# Mutating a nanobody against a LuxR-type protein

The target is an HTH luxR-type domain-containing protein from Streptomycetaceae, possibly just one domain of it.

Target sequence: MSDRGGLAVVPDIPVPNWARELERVPLLSVREGQTFALLGAGWSNRRIALRLQVTERTVKAHVASILAKLQVESRLQAGLVALSYRHLYQSTVPGRVVAG

Starting nanobody, numbered sequentially along the chain: QVQLVESGGGVVQPGRSLRLSCAASGSNAFLPETGWYRQAPGKQRELVASINNFLLEINYADSVKGRFTISRDNSKNTMYLQMNSLKPEDTAVYYCYARKVVFRGGGTAEGYTYWGQGTQVTVSS

All structures and binding outcomes here are computed predictions, not measurements.

## 1. V101G

The binder's V101, in CDR3, rests against target Y89. Is V101G likely to hurt the interaction?

Yes, the predicted loss is large, and no reliable pose emerges. Glycine removes the side chain and loosens the backbone, probably costing the loop its hold on the tyrosine. The starting design remains the incumbent, the best so far, on which variants are built until one beats it.

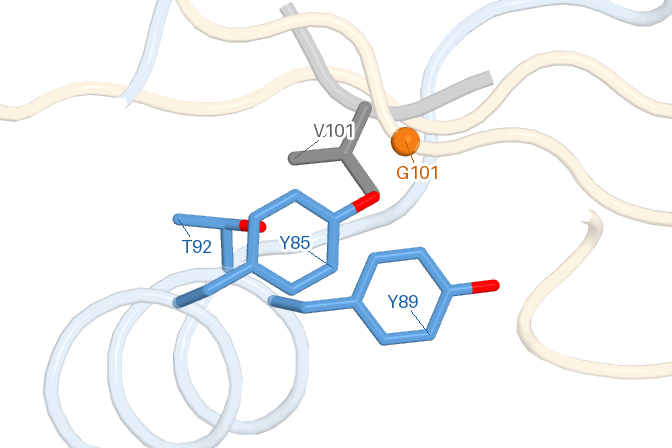
V101G near target Y85, Y89 and T92, with the old side chain gray, the new one orange and target residues blue. These views use one predicted model apiece and draw its polar contacts as dashes; the discussion ignores those that don't recur across predictions.

## 2. F30V + F103W

F30 in CDR1 lies against target V25, P26, L28, V30 and G33, and hydrogen-bonds backbone to backbone with P26. F103 in CDR3 touches target L22 and L88. What is predicted for F30V + F103W?

Decline. Tryptophan adds target E23, Y85 and a hydrogen bond to the L22 backbone. Valine keeps the P26 bond but packs only against target S29 and V30. The lost ring may outweigh the gains, though the mutations are not separated.

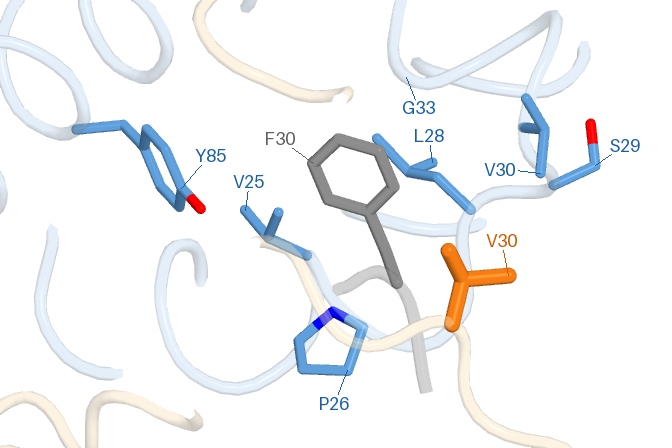
F30V among target V25, P26, L28, V30 and G33.

## 3. N52D

N52 in CDR2 hydrogen-bonds to target Y89. What would you expect N52D to do to binding?

Probably weaken it, the prediction says. Aspartate makes no lasting contact, and binder F30 loses target P26 and V30. Although similar in shape to asparagine, it carries a charge that may be costly to bury here.

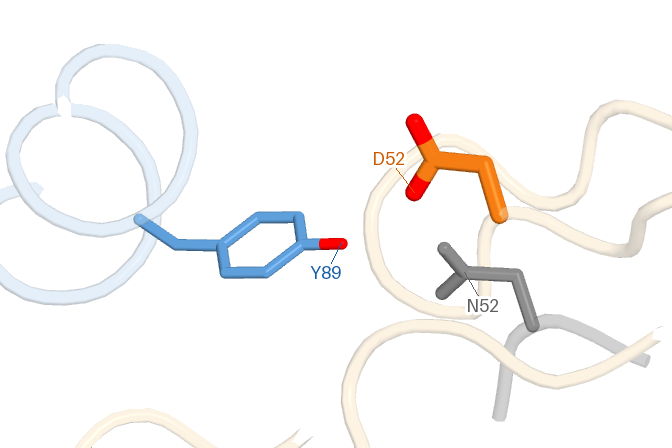
N52D beside target Y89.

## 4. F30I

Back to F30 and its patch running from target V25 to G33. Does F30I harm the interaction?

Yes, predicted binding falls. Isoleucine reaches only target S29 and V30, and the backbone bond to P26 goes. Hydrophobicity alone seems insufficient: a branched side chain cannot cover what the flat ring does.

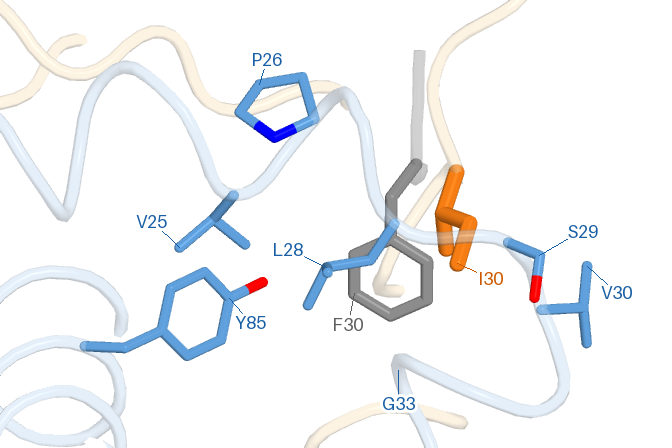
F30I with target V25, P26, L28, S29, V30 and G33.

## 5. N52V + V101M

Binder N52 and V101 both meet target Y89, by hydrogen bond and by packing. What verdict describes the predicted effect of N52V + V101M?

None. V52 packs against Y89, and M101 spans target Y85, L88 and Y89, while binder F30 and L55 lose some contacts. Nonpolar packing may make up for the missing hydrogen bond. The incumbent stays.

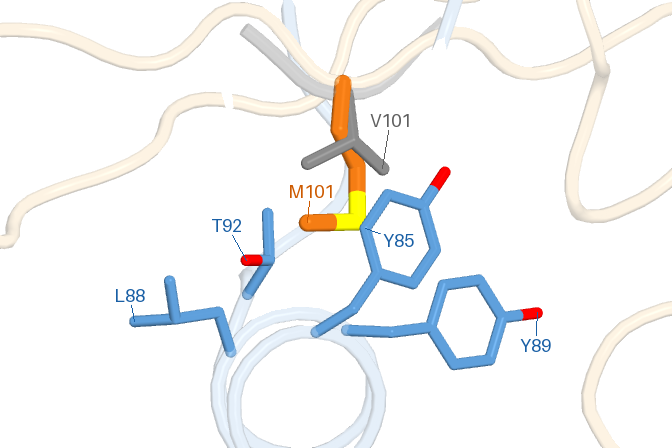
V101M with target Y85, L88, Y89 and T92.

## 6. F54Y + A109M

F54 in CDR2 nestles among target F36, A37, Y85 and R86, while A109 in CDR3 grazes target L88 and T92. What should F54Y + A109M do?

It is predicted to weaken binding. Y54 adds hydrogen bonds to the backbone of target A82 and R86, and M109 contacts Y85, L88 and T92. But the binder shifts, and its F30 loses target P26 and V30. The new contacts may come at the expense of overall fit.

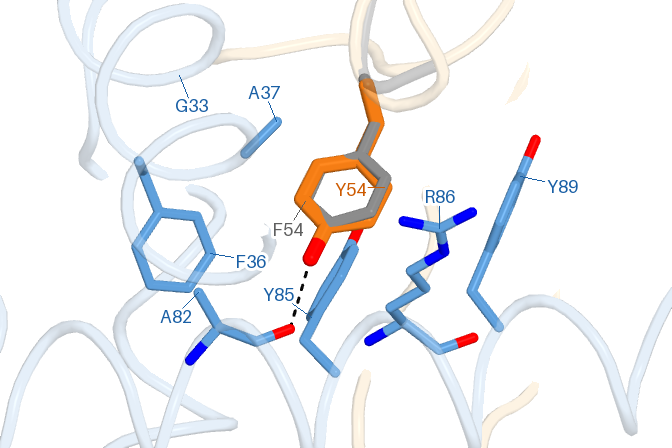
F54Y among target F36, A37, A82, Y85 and R86.

## 7. P32S + N53T

P32 in CDR1 leans on target Y89, and N53 in CDR2 brushes target V30 and Q34. Would P32S + N53T hurt?

Yes, it likely weakens binding. S32 still meets Y89 and T53 packs against Q34, but binder F30 loses target P26, and F54 loses R86. The cost may lie with these neighbors, and either mutation could be responsible.

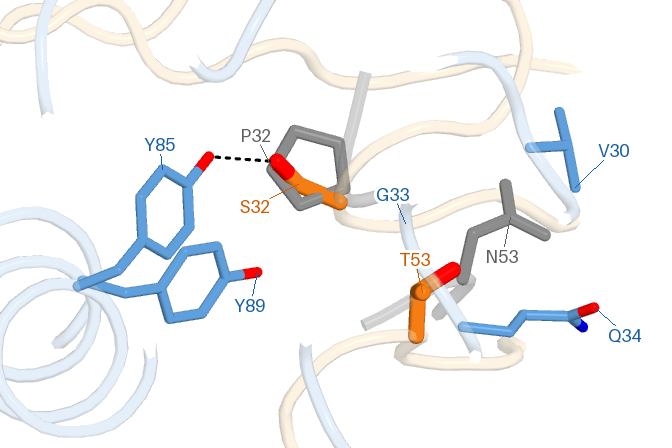
P32S and N53T with target V30, Q34, Y85 and Y89.

## 8. L55I + F103Y + G111D

L55 in CDR2 contacts target R86 and Y89, F103 contacts L22 and L88, and G111 in CDR3 skims T92. Your forecast for L55I + F103Y + G111D?

Decline, as modelled. Y103 adds target A19 and D111 meets V93 and P94, but I55 gives up Y89, and binder F30 again loses P26 and V30. Gains at the edge apparently do not repay losses at the center.

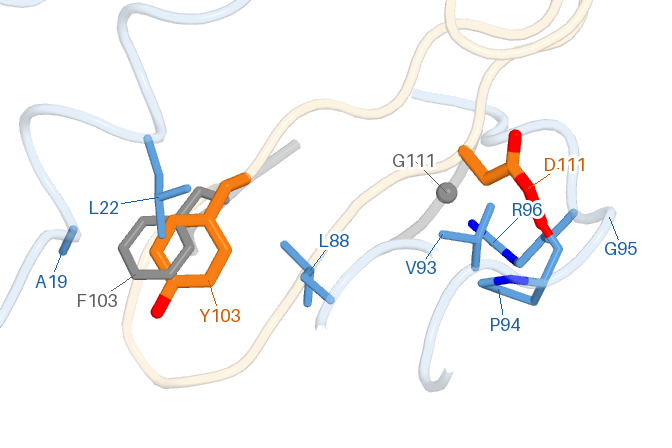
F103Y and G111D with target A19, L22, L88, V93 and P94.

## 9. E33F + A109L

E33 in CDR1 hydrogen-bonds to target Y89, and A109 lightly touches target L88 and T92. What might E33F + A109L do?

Weaken predicted binding severely, leaving no dependable pose. A bulky ring in place of glutamate could crowd Y89, but without a structure to trust, neither mutation can be singled out.

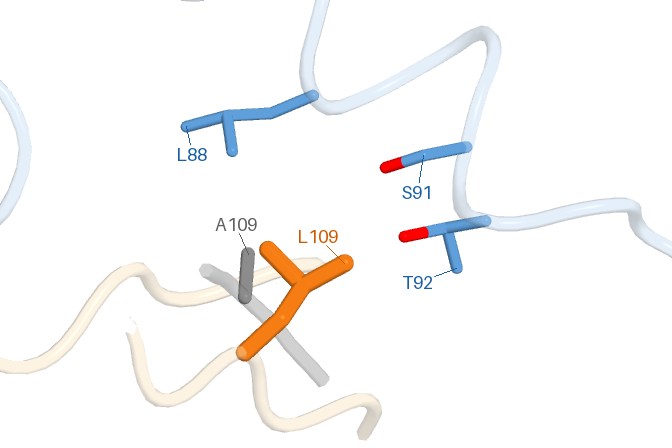
A109L near target L88, S91 and T92.

## 10. P32V

Consider P32 again, against target Y89. Is P32V likely to damage the interaction?

No, it is predicted to help, and it becomes the incumbent. Valine keeps the Y89 contact, while binder K100 gains target P26, F103 gains Y89 and A109 gains T92. Binder E33 loses its hydrogen bond to Y89, so that bond appears dispensable. Valine may free the backbone while keeping a compact nonpolar surface, letting CDR3 settle closer.

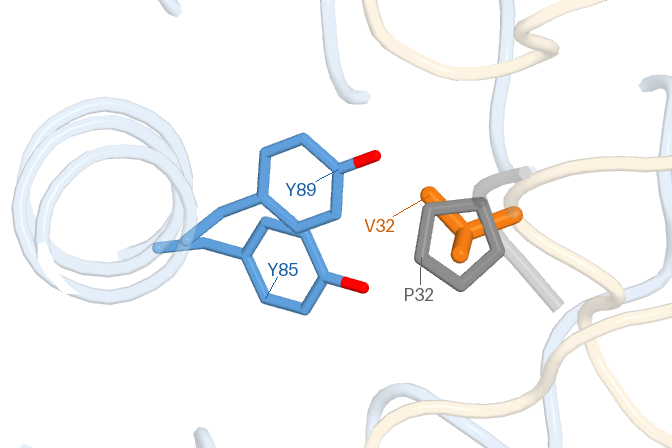
P32V beside target Y85 and Y89.

## 11. V101P + G107L

V101 still rests on target Y89, while G107 in CDR3 has no stable contact. What do you predict for V101P + G107L?

Decline, and a steep one. P101 meets target Y85 instead, L107 finds no partner, and the binder moves, pulling its F30 off target V25 and P26. Proline may distort the loop, although the loss of a flexible glycine could also matter.

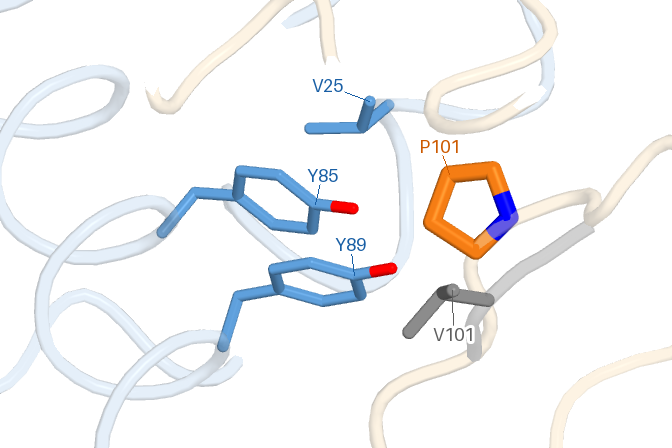
V101P with target V25, Y85 and Y89.

## 12. L31I + G107S + A109G

L31 in CDR1 grazes target V30, G107 has no regular partner, and A109 packs against target T92. What would you expect of L31I + G107S + A109G?

Much weaker predicted binding. All three new residues make only glancing contacts, and the binder's K100 and F103 lose target P26 and Y89. Stripping the side chain from 109 may loosen CDR3, but these small changes do not fully explain so large a drop.

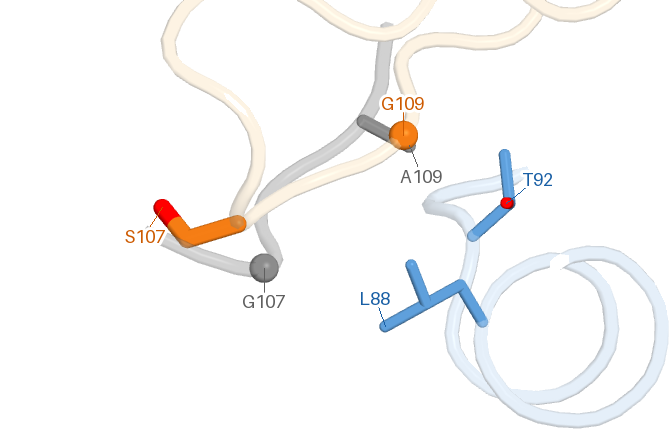
A109G and G107S near target L88 and T92.

## 13. N53S + V101A

N53 now packs against target V30 and hydrogen-bonds to Q34, and V101 sits on Y89. Does N53S + V101A hurt?

Yes, badly, in the prediction. S53 merely brushes target A37. A101 touches Y85 and Y89 and makes a backbone hydrogen bond to Y85, yet the pose moves and binder F30 leaves target V25 and P26. Shortening both side chains probably removes supports that position the binder.

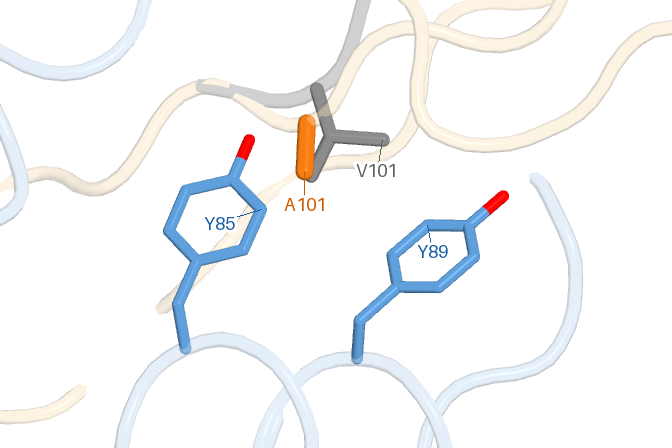
V101A beside target Y85 and Y89.

## 14. F30Y + F54Y + Y114N

F30 covers the patch around target P26, F54 sits among target F36, A37, Y85 and R86, and Y114 in CDR3 touches target A99. A verdict on F30Y + F54Y + Y114N?

Decline, predicted to be large. The binder shifts: Y30 loses target P26 and V30, Y54 loses F36 and A37, and N114 holds nothing. Both variants containing F54Y move the pose, suggesting that the hydroxyl fits poorly, though it is never tested alone.

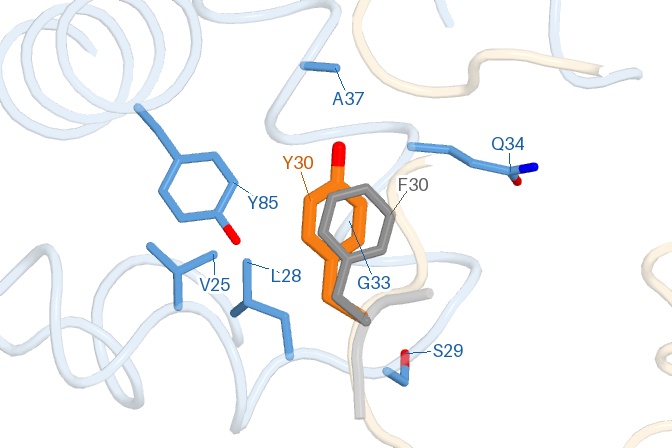
F30Y with target V25, L28, G33 and Y85.

## 15. F54H + Y114R

Again take F54, in its site by target F36, and Y114, against target A99. What should F54H + Y114R do to binding?

Probably weaken it greatly, the model says. H54 keeps target A37, Y85 and R86 but loses F36, and R114 has no lasting contact. A smaller, more polar ring may suit this site badly. However, this variant and the previous one both remove Y114, which could also explain their losses.

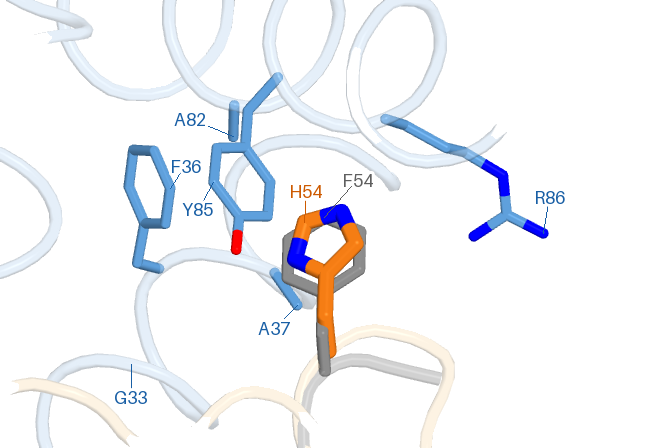
F54H among target F36, A37, Y85 and R86.

## 16. V32Y + K100W

V32 touches target Y89, and K100 in CDR3 touches target P26. Is V32Y + K100W likely to hurt?

Yes, a heavy loss is predicted. Both rings keep those partners without adding any, while binder F30 loses target P26 and N53 loses V30. The extra bulk may push neighboring residues out of place.

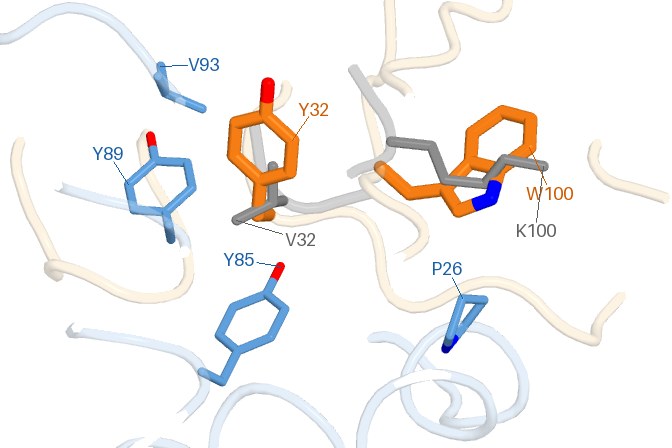
V32Y and K100W with target P26, Y85, Y89 and V93.

## 17. A109L + G111E

A109 lies against target T92, and G111 shares a backbone hydrogen bond with target R96. How would you sum up A109L + G111E?

Improvement, by prediction, and both mutations join the incumbent. L109 reaches target L88 and Y89, while E111 only skims V93 and R96. Leucine's added nonpolar packing is a plausible cause, though it is not isolated. This also casts suspicion on E33F in variant 9, albeit in a different background.

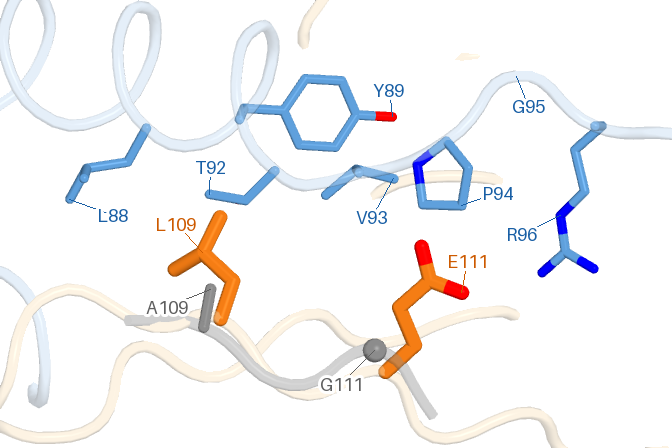
A109L and G111E with target L88, Y89, T92, V93 and R96.

## 18. A29G + V102T + G107R

A29 in CDR1 lightly touches target P26 and L28. In CDR3, V102 grazes target P26 and G107 grazes L88. What do you expect from A29G + V102T + G107R?

Stronger predicted binding, so all three are kept. T102 packs against P26, while G29 and R107 make only faint contacts. Binder L31 gains target V30, V101 gains a backbone hydrogen bond to Y85, and F103 trades L22 for Y89. The loops may seat better together, with no single mutation earning the credit.

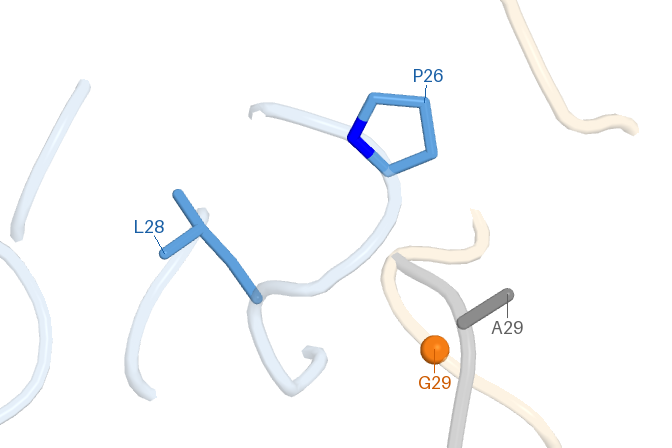
A29G beside target P26 and L28.

## 19. R99S + G105A

In CDR3, R99 has no persistent contact, and the backbone of G105 hydrogen-bonds to target E23. Would R99S + G105A hurt?

No, predicted binding stays about the same, and the incumbent stands. S99 likewise lacks a partner, and A105 keeps the E23 bond, presumably because that bond needs no particular side chain.

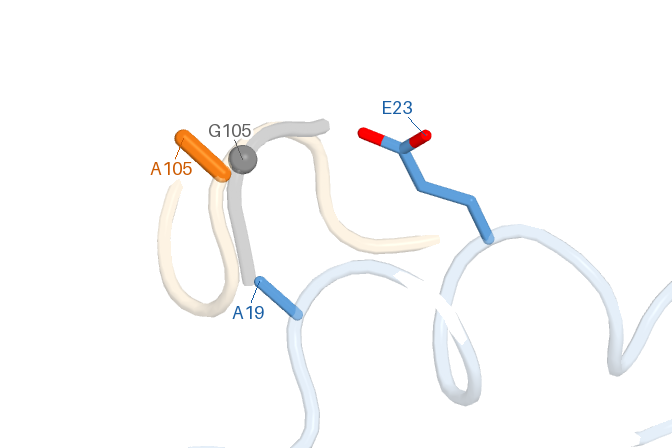
G105A near target A19 and E23.

## What this target wants

The best design is variant 18, carrying A29G + P32V + V102T + G107R + A109L + G111E. Its interface is confidently modelled, and its predicted binding is far better than the start's.

Final sequence: QVQLVESGGGVVQPGRSLRLSCAASGSNGFLVETGWYRQAPGKQRELVASINNFLLEINYADSVKGRFTISRDNSKNTMYLQMNSLKPEDTAVYYCYARKVTFRGGRTLEEYTYWGQGTQVTVSS

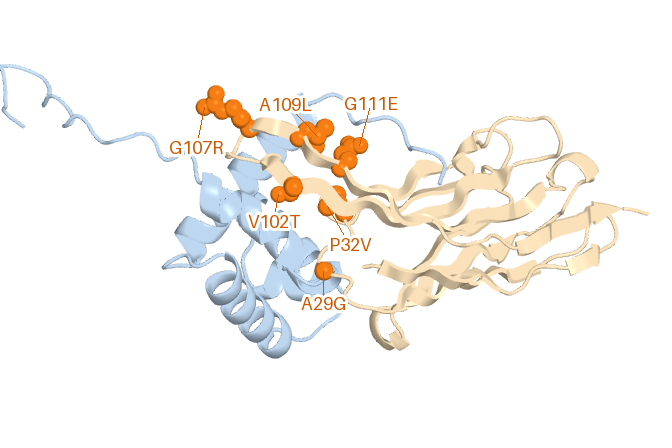
The final complex, with the target pale blue, the binder pale orange and side chains that differ from the start as orange spheres.

The predictions favor a largely nonpolar interface held by two phenylalanines: binder F30 on the patch from target V25 to G33, with backbone bonds to P26 and L28, and F54 among target F36, A37, Y85 and R86. Around target Y89, they favor a compact valine at binder 32, a substantial nonpolar side chain at 101, an uncharged residue at 52, and L55 and F103 alongside. Binder N53 hydrogen-bonds to target Q34, and L56 covers Q34, L38 and R51. At the edges, the best design sets T102 against target P26 and L109 against T92 and V93.

They disfavor branched side chains at binder 30, aspartate at 52 and glycine at 101. Less certainly, since these came with other mutations, they disfavor polar rings at 54, alanine or proline at 101, added bulk at 32, 33 or 100, and replacing Y114. Extra contacts seldom help when they come with F30 slipping off target P26.